Design review of a helical minibinder against a Leptospira holin

A lone phenylalanine is the only aromatic residue in the site, a long helical stretch of the Leptospira holin lined with leucines, isoleucines and polar side chains. All structures and binding effects described here are computed, and none is measured.

Target sequence, possibly one domain of the protein: MFTQEQINWAVGVTTTLISFFLKDIYGQIKEAKRVAYEAKNQSDLQGKDITNLNKDMVEIKAKLDSLNNTALRVDTTFATLTTILQELKEDRKR

Starting binder: PSIKERFEEAKEETKEKKAKVKKLQKELKEKFKENPDPKGIEELKEEFEFYSMIVDGQIDANESLIEIIEEMLKEN

The predicted pose of the binder on its target:
């Protein structure tokens, strides 16, 4: 029989596992889209707008990396909260 | 450190990271608005929307766990 705390803990663990799995899928999707983008980019390289696009793409990728790193820290904090919950459950049963 | 001290630190960390995520999401939405054209940017936008949904879910899970812990601490 599961308490509501154990159910919420299982949801958090599942969300964490989905995050790792989806990060790997993102890498595979990103590779496929990179190949398609490179074909398009060669078609578009003749415009002077390519320099501005490349600068914006670098900025966007940097912010996406920061978002990803922040997500990893949220996951670490979830682990801390899970540990605190288990300690409180042990105190309560004793 | 006590359980309550560790909980308050984790709660503050979650709050701080939620604010950082929201700021980054806002900045990225503005960047995508300024650059609506190229298909390379559109692919990054799709990537952003998908990953942003996952991060929002992680934050929601943290906040749910925080609520549970706060309720348990009130009972003590």

The 76-residue binder lays two helices, joined by a loop, along the target from Leu53 to Arg92, with its second helix covering the phenylalanine, Phe78. Each step edits the binder and is compared with the reference, the best design so far.

Step 1. Valine in place of Ile3, proline in place of Leu28, phenylalanine in place of Asn35 and glycine in place of Phe48 are predicted to impair binding severely. No reliable pose emerges. Leu28 in the first helix and Phe48 in the second normally cover target Leu64, and proline and glycine both destabilize helices, a plausible cause. Asn35 in the loop also gives up the amide that bonds to target Asp56. The starting design remains the reference.

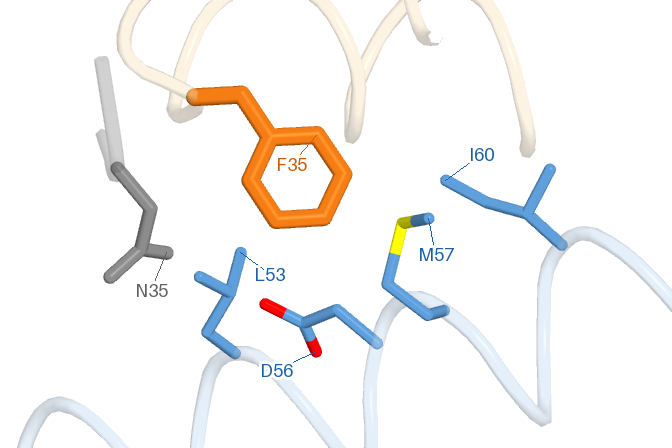
Phenylalanine in place of Asn35 near target Leu53, Asp56, Met57 and Ile60, with the old side chain gray, the new one orange and target residues blue. Dashes in these pictures mark polar contacts in a single prediction; the text follows the consensus of the predictions, so the two can differ.

Step 2. Glutamine in place of Lys17, in the first helix, is predicted to improve binding. The lysine lies against target Thr70, Arg73 and Val74. Glutamine keeps the latter two and hydrogen bonds to target Thr77 and the Arg73 backbone. A neutral amide may suit this polar spot beside an arginine better than another positive charge. This design becomes the reference.

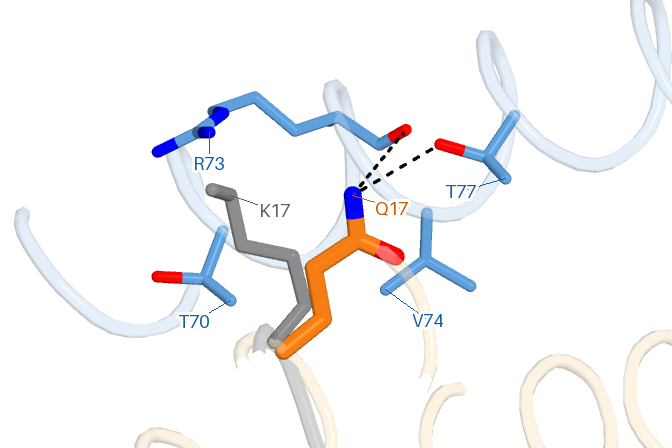
Glutamine in place of Lys17, with target Thr70, Arg73, Val74 and Thr77.

Step 3. Asparagine in place of Gln17 and aspartate in place of Glu27 leave predicted binding about the same. Asparagine touches target Thr70 and Val74 without the glutamine's hydrogen bonds, so those bonds appear dispensable. Aspartate keeps the salt bridge to target Lys63. Neither edit is kept.

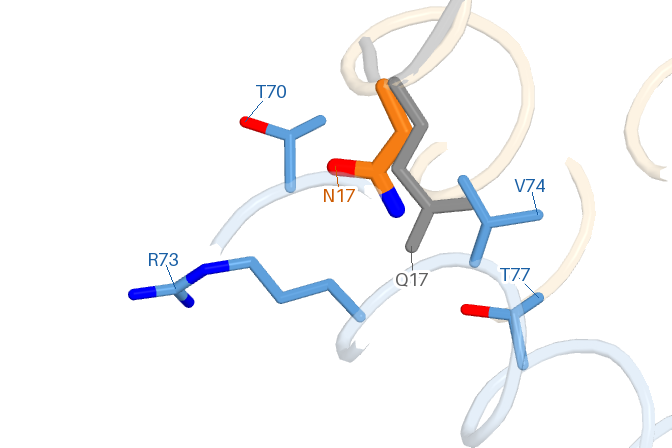
Asparagine in place of Gln17 near target Thr70, Arg73, Val74 and Thr77, with the old binder laid onto the new pose.

Step 4. With leucine in place of Val21, in the first helix, predicted binding hardly moves. Valine rests on target Leu67 and Thr70, whereas the larger leucine only grazes Leu67. Binder Glu13 and Glu16 gain salt bridges to target Arg73, perhaps offsetting lost packing. The reference stands.

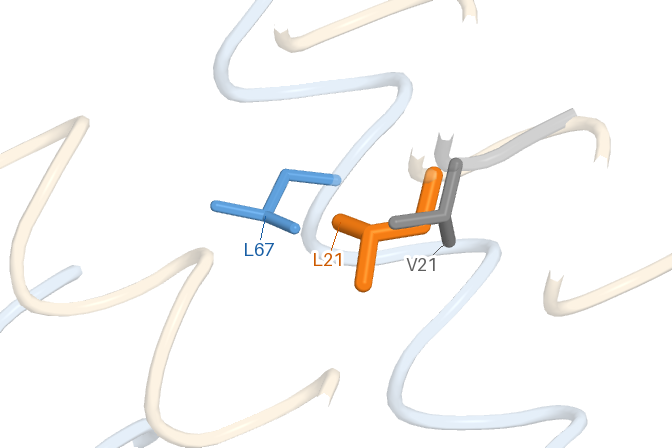
Leucine in place of Val21 near target Leu67, with the old binder laid onto the new pose.

Step 5. Alanine in place of Pro38 and lysine in place of Glu47 are predicted to improve binding. The loop loses the proline's contact with target Leu53. In the second helix, where glutamate has no lasting partner, lysine reaches target Gln28 and forms a salt bridge with target Asp24. Binder Phe50 also meets target Phe21, and binder Tyr51 meets target Leu67 and Asn68. This wider footprint may explain the gain, though neither edit is tested alone. Both enter the reference.

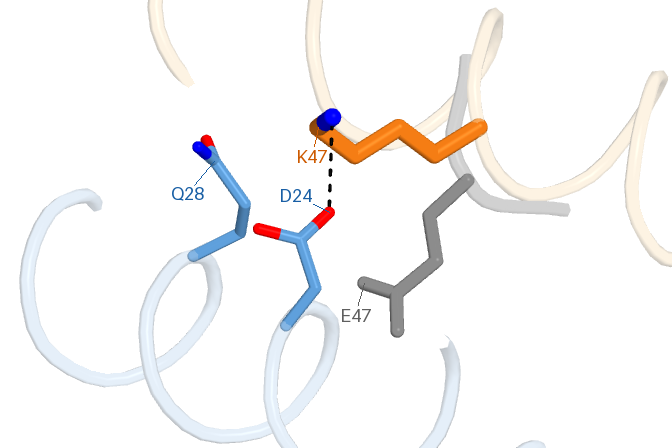
Lysine in place of Glu47 near target Asp24 and Gln28, with the old binder laid onto the new pose.

Step 6. Leucine in place of Lys31, late in the first helix, makes little difference to predicted binding. Salt bridges to target Asp56 and Glu59 give way to packing against those residues, Ile60 and Lys63. The trade seems even, and the lysine stays.

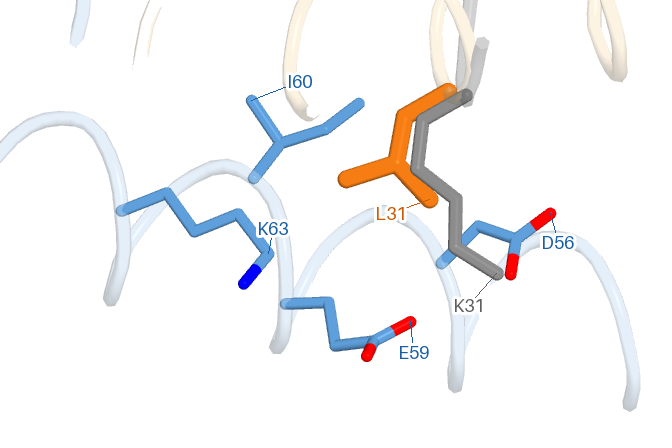
Leucine in place of Lys31, with target Asp56, Glu59, Ile60 and Lys63.

Step 7. Isoleucine in place of Gly40, in the loop, is predicted to leave binding essentially unchanged. Glycine only brushes target Ala32, while isoleucine sits against target Gln28, Ala32 and Met57. The loss of binder Phe50's contact with target Phe21 may offset this. The edit is dropped.

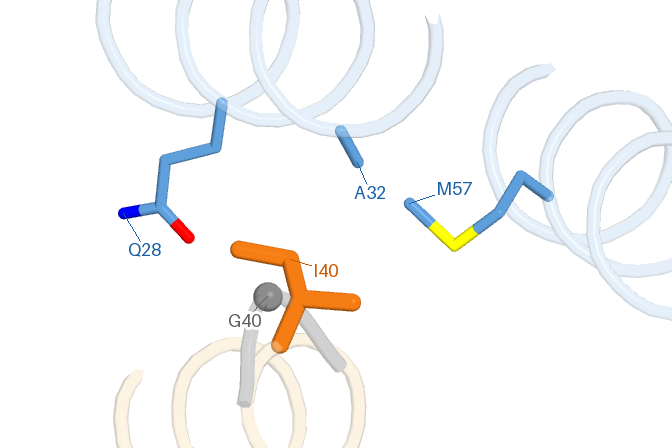
Isoleucine in place of Gly40, with target Gln28, Ala32 and Met57.

Step 8. Lysine in place of Gln17 and glutamate in place of Lys31 are predicted to impair binding sharply. The lysine undoes step 2 and its hydrogen bonds. Glu31 gains a salt bridge to target Lys63 but puts a negative charge beside target Asp56 and Glu59, previously the partners of Lys31. Repulsion probably contributes, although the edits are not separated. The reference holds.

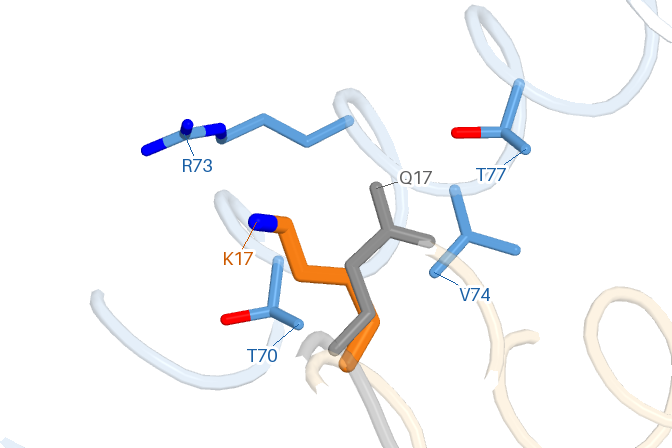
Lysine in place of Gln17, with target Thr70, Arg73, Val74 and Thr77.

Step 9. Glutamine in place of Glu27, methionine in place of Leu44, valine in place of Phe50 and glutamine in place of Met72 have little net effect on predicted binding. Gln27 holds target Lys63 by a hydrogen bond instead of a salt bridge, and Met44 shifts from target Ile29 and Leu64 to Met57 and Ile60. Val50 loses target Phe21, and Gln72 loosens the packing around target Leu85 and Leu88. These contacts appear forgiving, but nothing is carried forward.

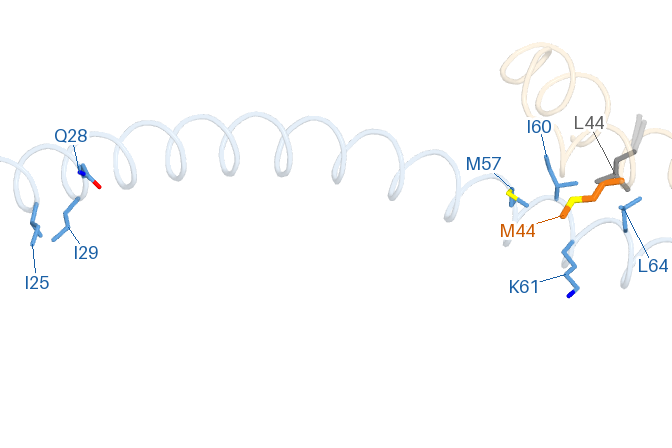
Methionine in place of Leu44, with target Ile25, Gln28, Ile29, Met57, Ile60, Lys61 and Leu64.

Step 10. Predicted binding stays level with leucine in place of Lys31 and asparagine in place of Asp56. Leucine repeats the trade of step 6, while binder position 56, in the second helix, has no lasting target contact in either form. Both edits are set aside.

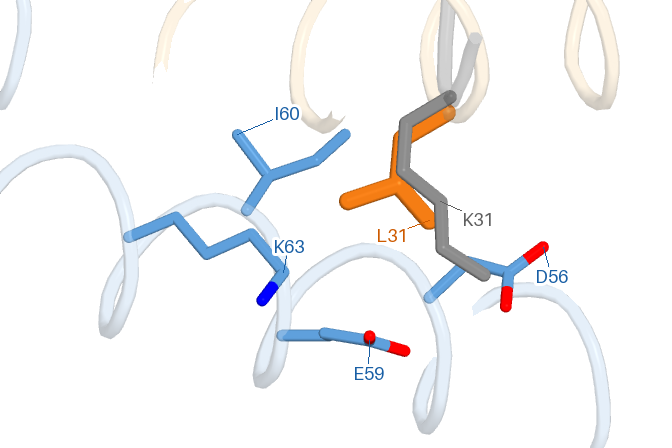
Leucine in place of Lys31 beside target Asp56, Glu59, Ile60 and Lys63.

Step 11. Glutamate in place of Lys20, alanine in place of Val21, leucine in place of Lys31 and proline in place of Lys39 are together predicted to improve binding. In the first helix, Lys20 sits near the like charge of target Arg73, whereas Glu20 forms a salt bridge with it and hydrogen bonds to target Thr70. Ala21 only skims target Leu67 and Thr70, Leu31 packs as before, and Pro39 brings the loop lightly against target Leu53 and Met57. The charge reversal is a plausible contributor but is not isolated. All four edits join the reference.

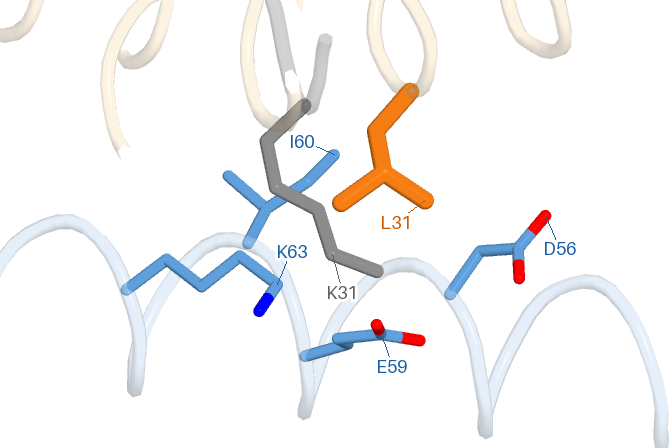
Leucine in place of Lys31 among target Asp56, Glu59, Ile60 and Lys63.

Step 12. Glutamate in place of Pro39, asparagine in place of Leu44, aspartate in place of Ile54 and glycine in place of Gln58 yield no clear change in predicted binding. Glu39 still grazes target Met57, and Asn44 keeps target Ile60 and Leu64. Asp54 approaches the like charge of target Asp75, while Gly58 surrenders most packing on target Ala71 and Val74. The contacts do not explain this tolerance. The reference is retained.

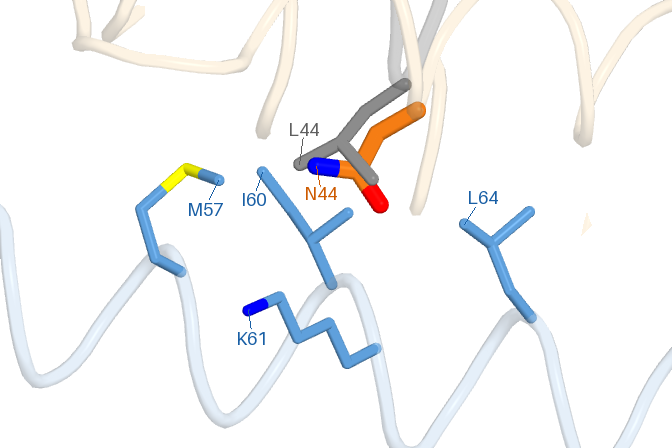
Asparagine in place of Leu44, with target Met57, Ile60, Lys61 and Leu64.

Step 13. Methionine in place of Pro1, lysine in place of Gln17, lysine in place of Glu20 and leucine in place of Tyr51 leave predicted binding much as it is. Position 1 stays clear of the target, and Leu51 keeps target Leu67 and Asn68 but loses Leu64. The lysines forfeit the polar bonds to target Thr70, Arg73 and Thr77, so the value of Gln17 and Glu20 seems to depend on context. None is adopted.

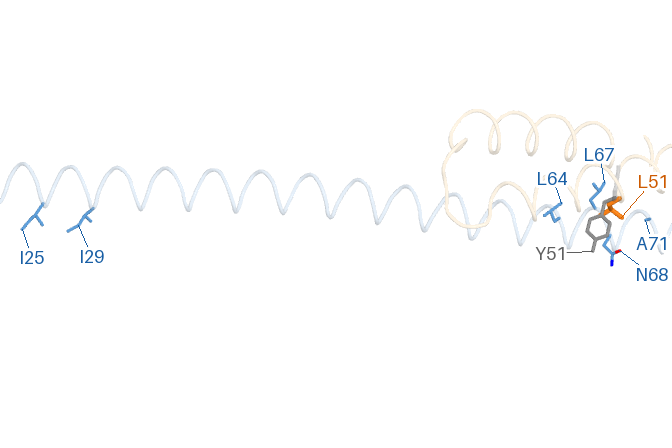
Leucine in place of Tyr51, with target Ile25, Ile29, Leu64, Leu67, Asn68 and Ala71.

Step 14. Glutamate in place of Pro39 and valine in place of Ile54 are predicted to be roughly neutral for binding. Glu39 loses the proline's faint touch on target Leu53, and Val54 gains one on target Ala71. Both positions appear peripheral, and the reference is unchanged.

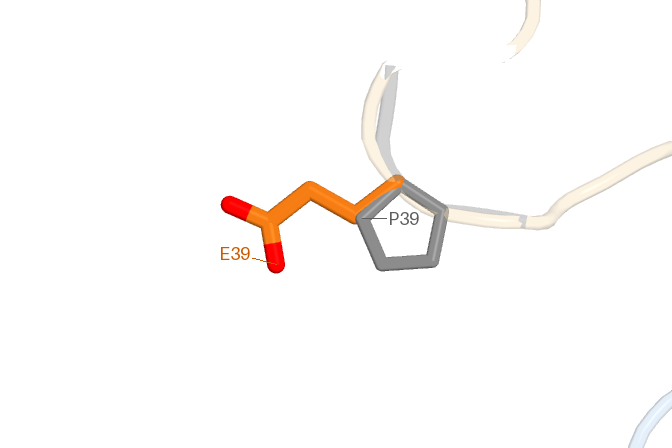
Glutamate in place of Pro39, with the old binder laid onto the new pose and no target residue close enough to draw.

Step 15. Asparagine in place of Arg6, glycine in place of Ala10, isoleucine in place of Leu44 and alanine in place of Glu75 are predicted to impair binding heavily. The complex cannot be modelled with confidence. The edits remove the side chains that pair with target Glu87 and Arg92, and put a flexible glycine in the helix facing target Leu81. Position 44 tolerates other replacements, so these changes near the binder's ends seem the likelier causes. The variant is discarded.

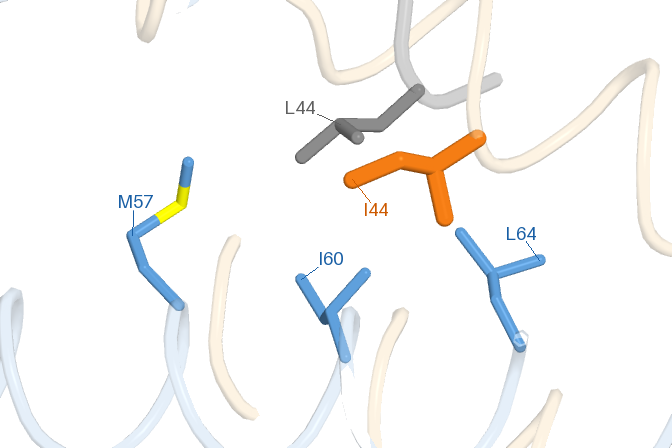
Isoleucine in place of Leu44 near target Met57, Ile60 and Leu64, with the variant laid onto the earlier design's pose.

Step 16. Leucine in place of Ala10, lysine in place of Gln17, leucine in place of Tyr51 and lysine in place of Asn62 are predicted to impair binding greatly. Lys62, beside target Phe78, swaps a hydrogen bond to the target Val74 backbone for a salt bridge with target Asp75. Leu10 extends from target Leu81 to Thr77 and Thr80, Leu51 loses target Leu64, and Lys17 faces the like charge of target Arg73, which binder Glu20 no longer holds. Since step 13 tolerates Lys17 and Leu51, crowding at positions 10 and 62 may be responsible. The reference stays.

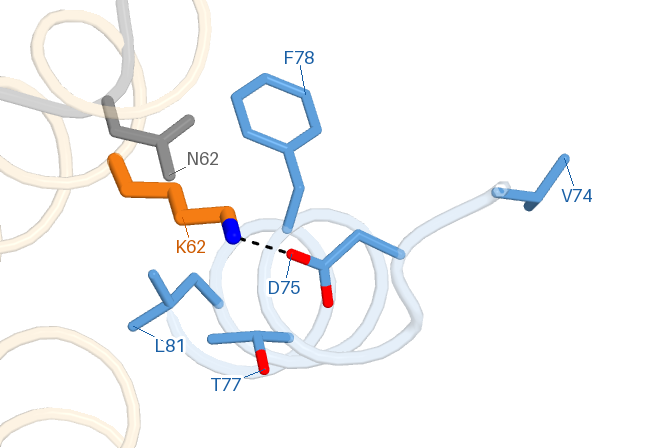
Lysine in place of Asn62, with target Val74, Asp75, Thr77, Phe78 and Leu81.

The best design comes from step 11 and carries Gln17, Glu20, Ala21, Leu31, Ala38, Pro39 and Lys47. It is predicted to bind far better than the start, with a confidently modelled interface, although Lys47 no longer makes a lasting target contact.

Final binder: PSIKERFEEAKEETKEQKAEAKKLQKELKELFKENPDAPGIEELKEKFEFYSMIVDGQIDANESLIEIIEEMLKEN

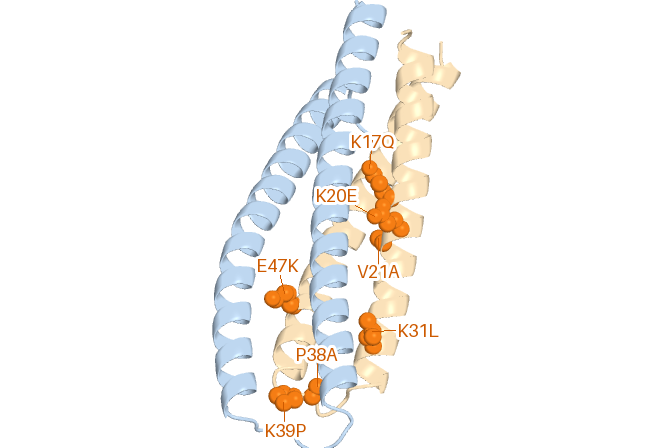
The whole final complex, with the target pale blue, the binder pale orange and side chains that differ from the start as orange spheres.

The predictions favor continuous nonpolar cover along the target helix. Binder Leu24, Leu28, Phe32 and Phe48 cover target Ile60, Leu64 and Leu67, while binder Phe7, Leu65, Ile69 and Leu73 cover target Phe78, Leu81, Leu85 and Leu88. Most of these are never edited, so their support comes from the modelled structure.

At the polar edge, the predictions lean toward a neutral amide at binder position 17 and an acid at 20, both facing target Arg73, though neither is indispensable. They also favor keeping the small Ala10, the backbone-bonding Asn62, and the charges of Arg6 and Glu75, each changed only in combination. Position 31 accepts lysine or leucine, and positions 27, 39, 44 and 54 are permissive. The changes to avoid, all inferred from grouped edits, are an acid facing target Asp56 and Glu59, larger side chains crowding target Thr77 and Leu81, and proline or glycine at helical positions 10, 28 and 48.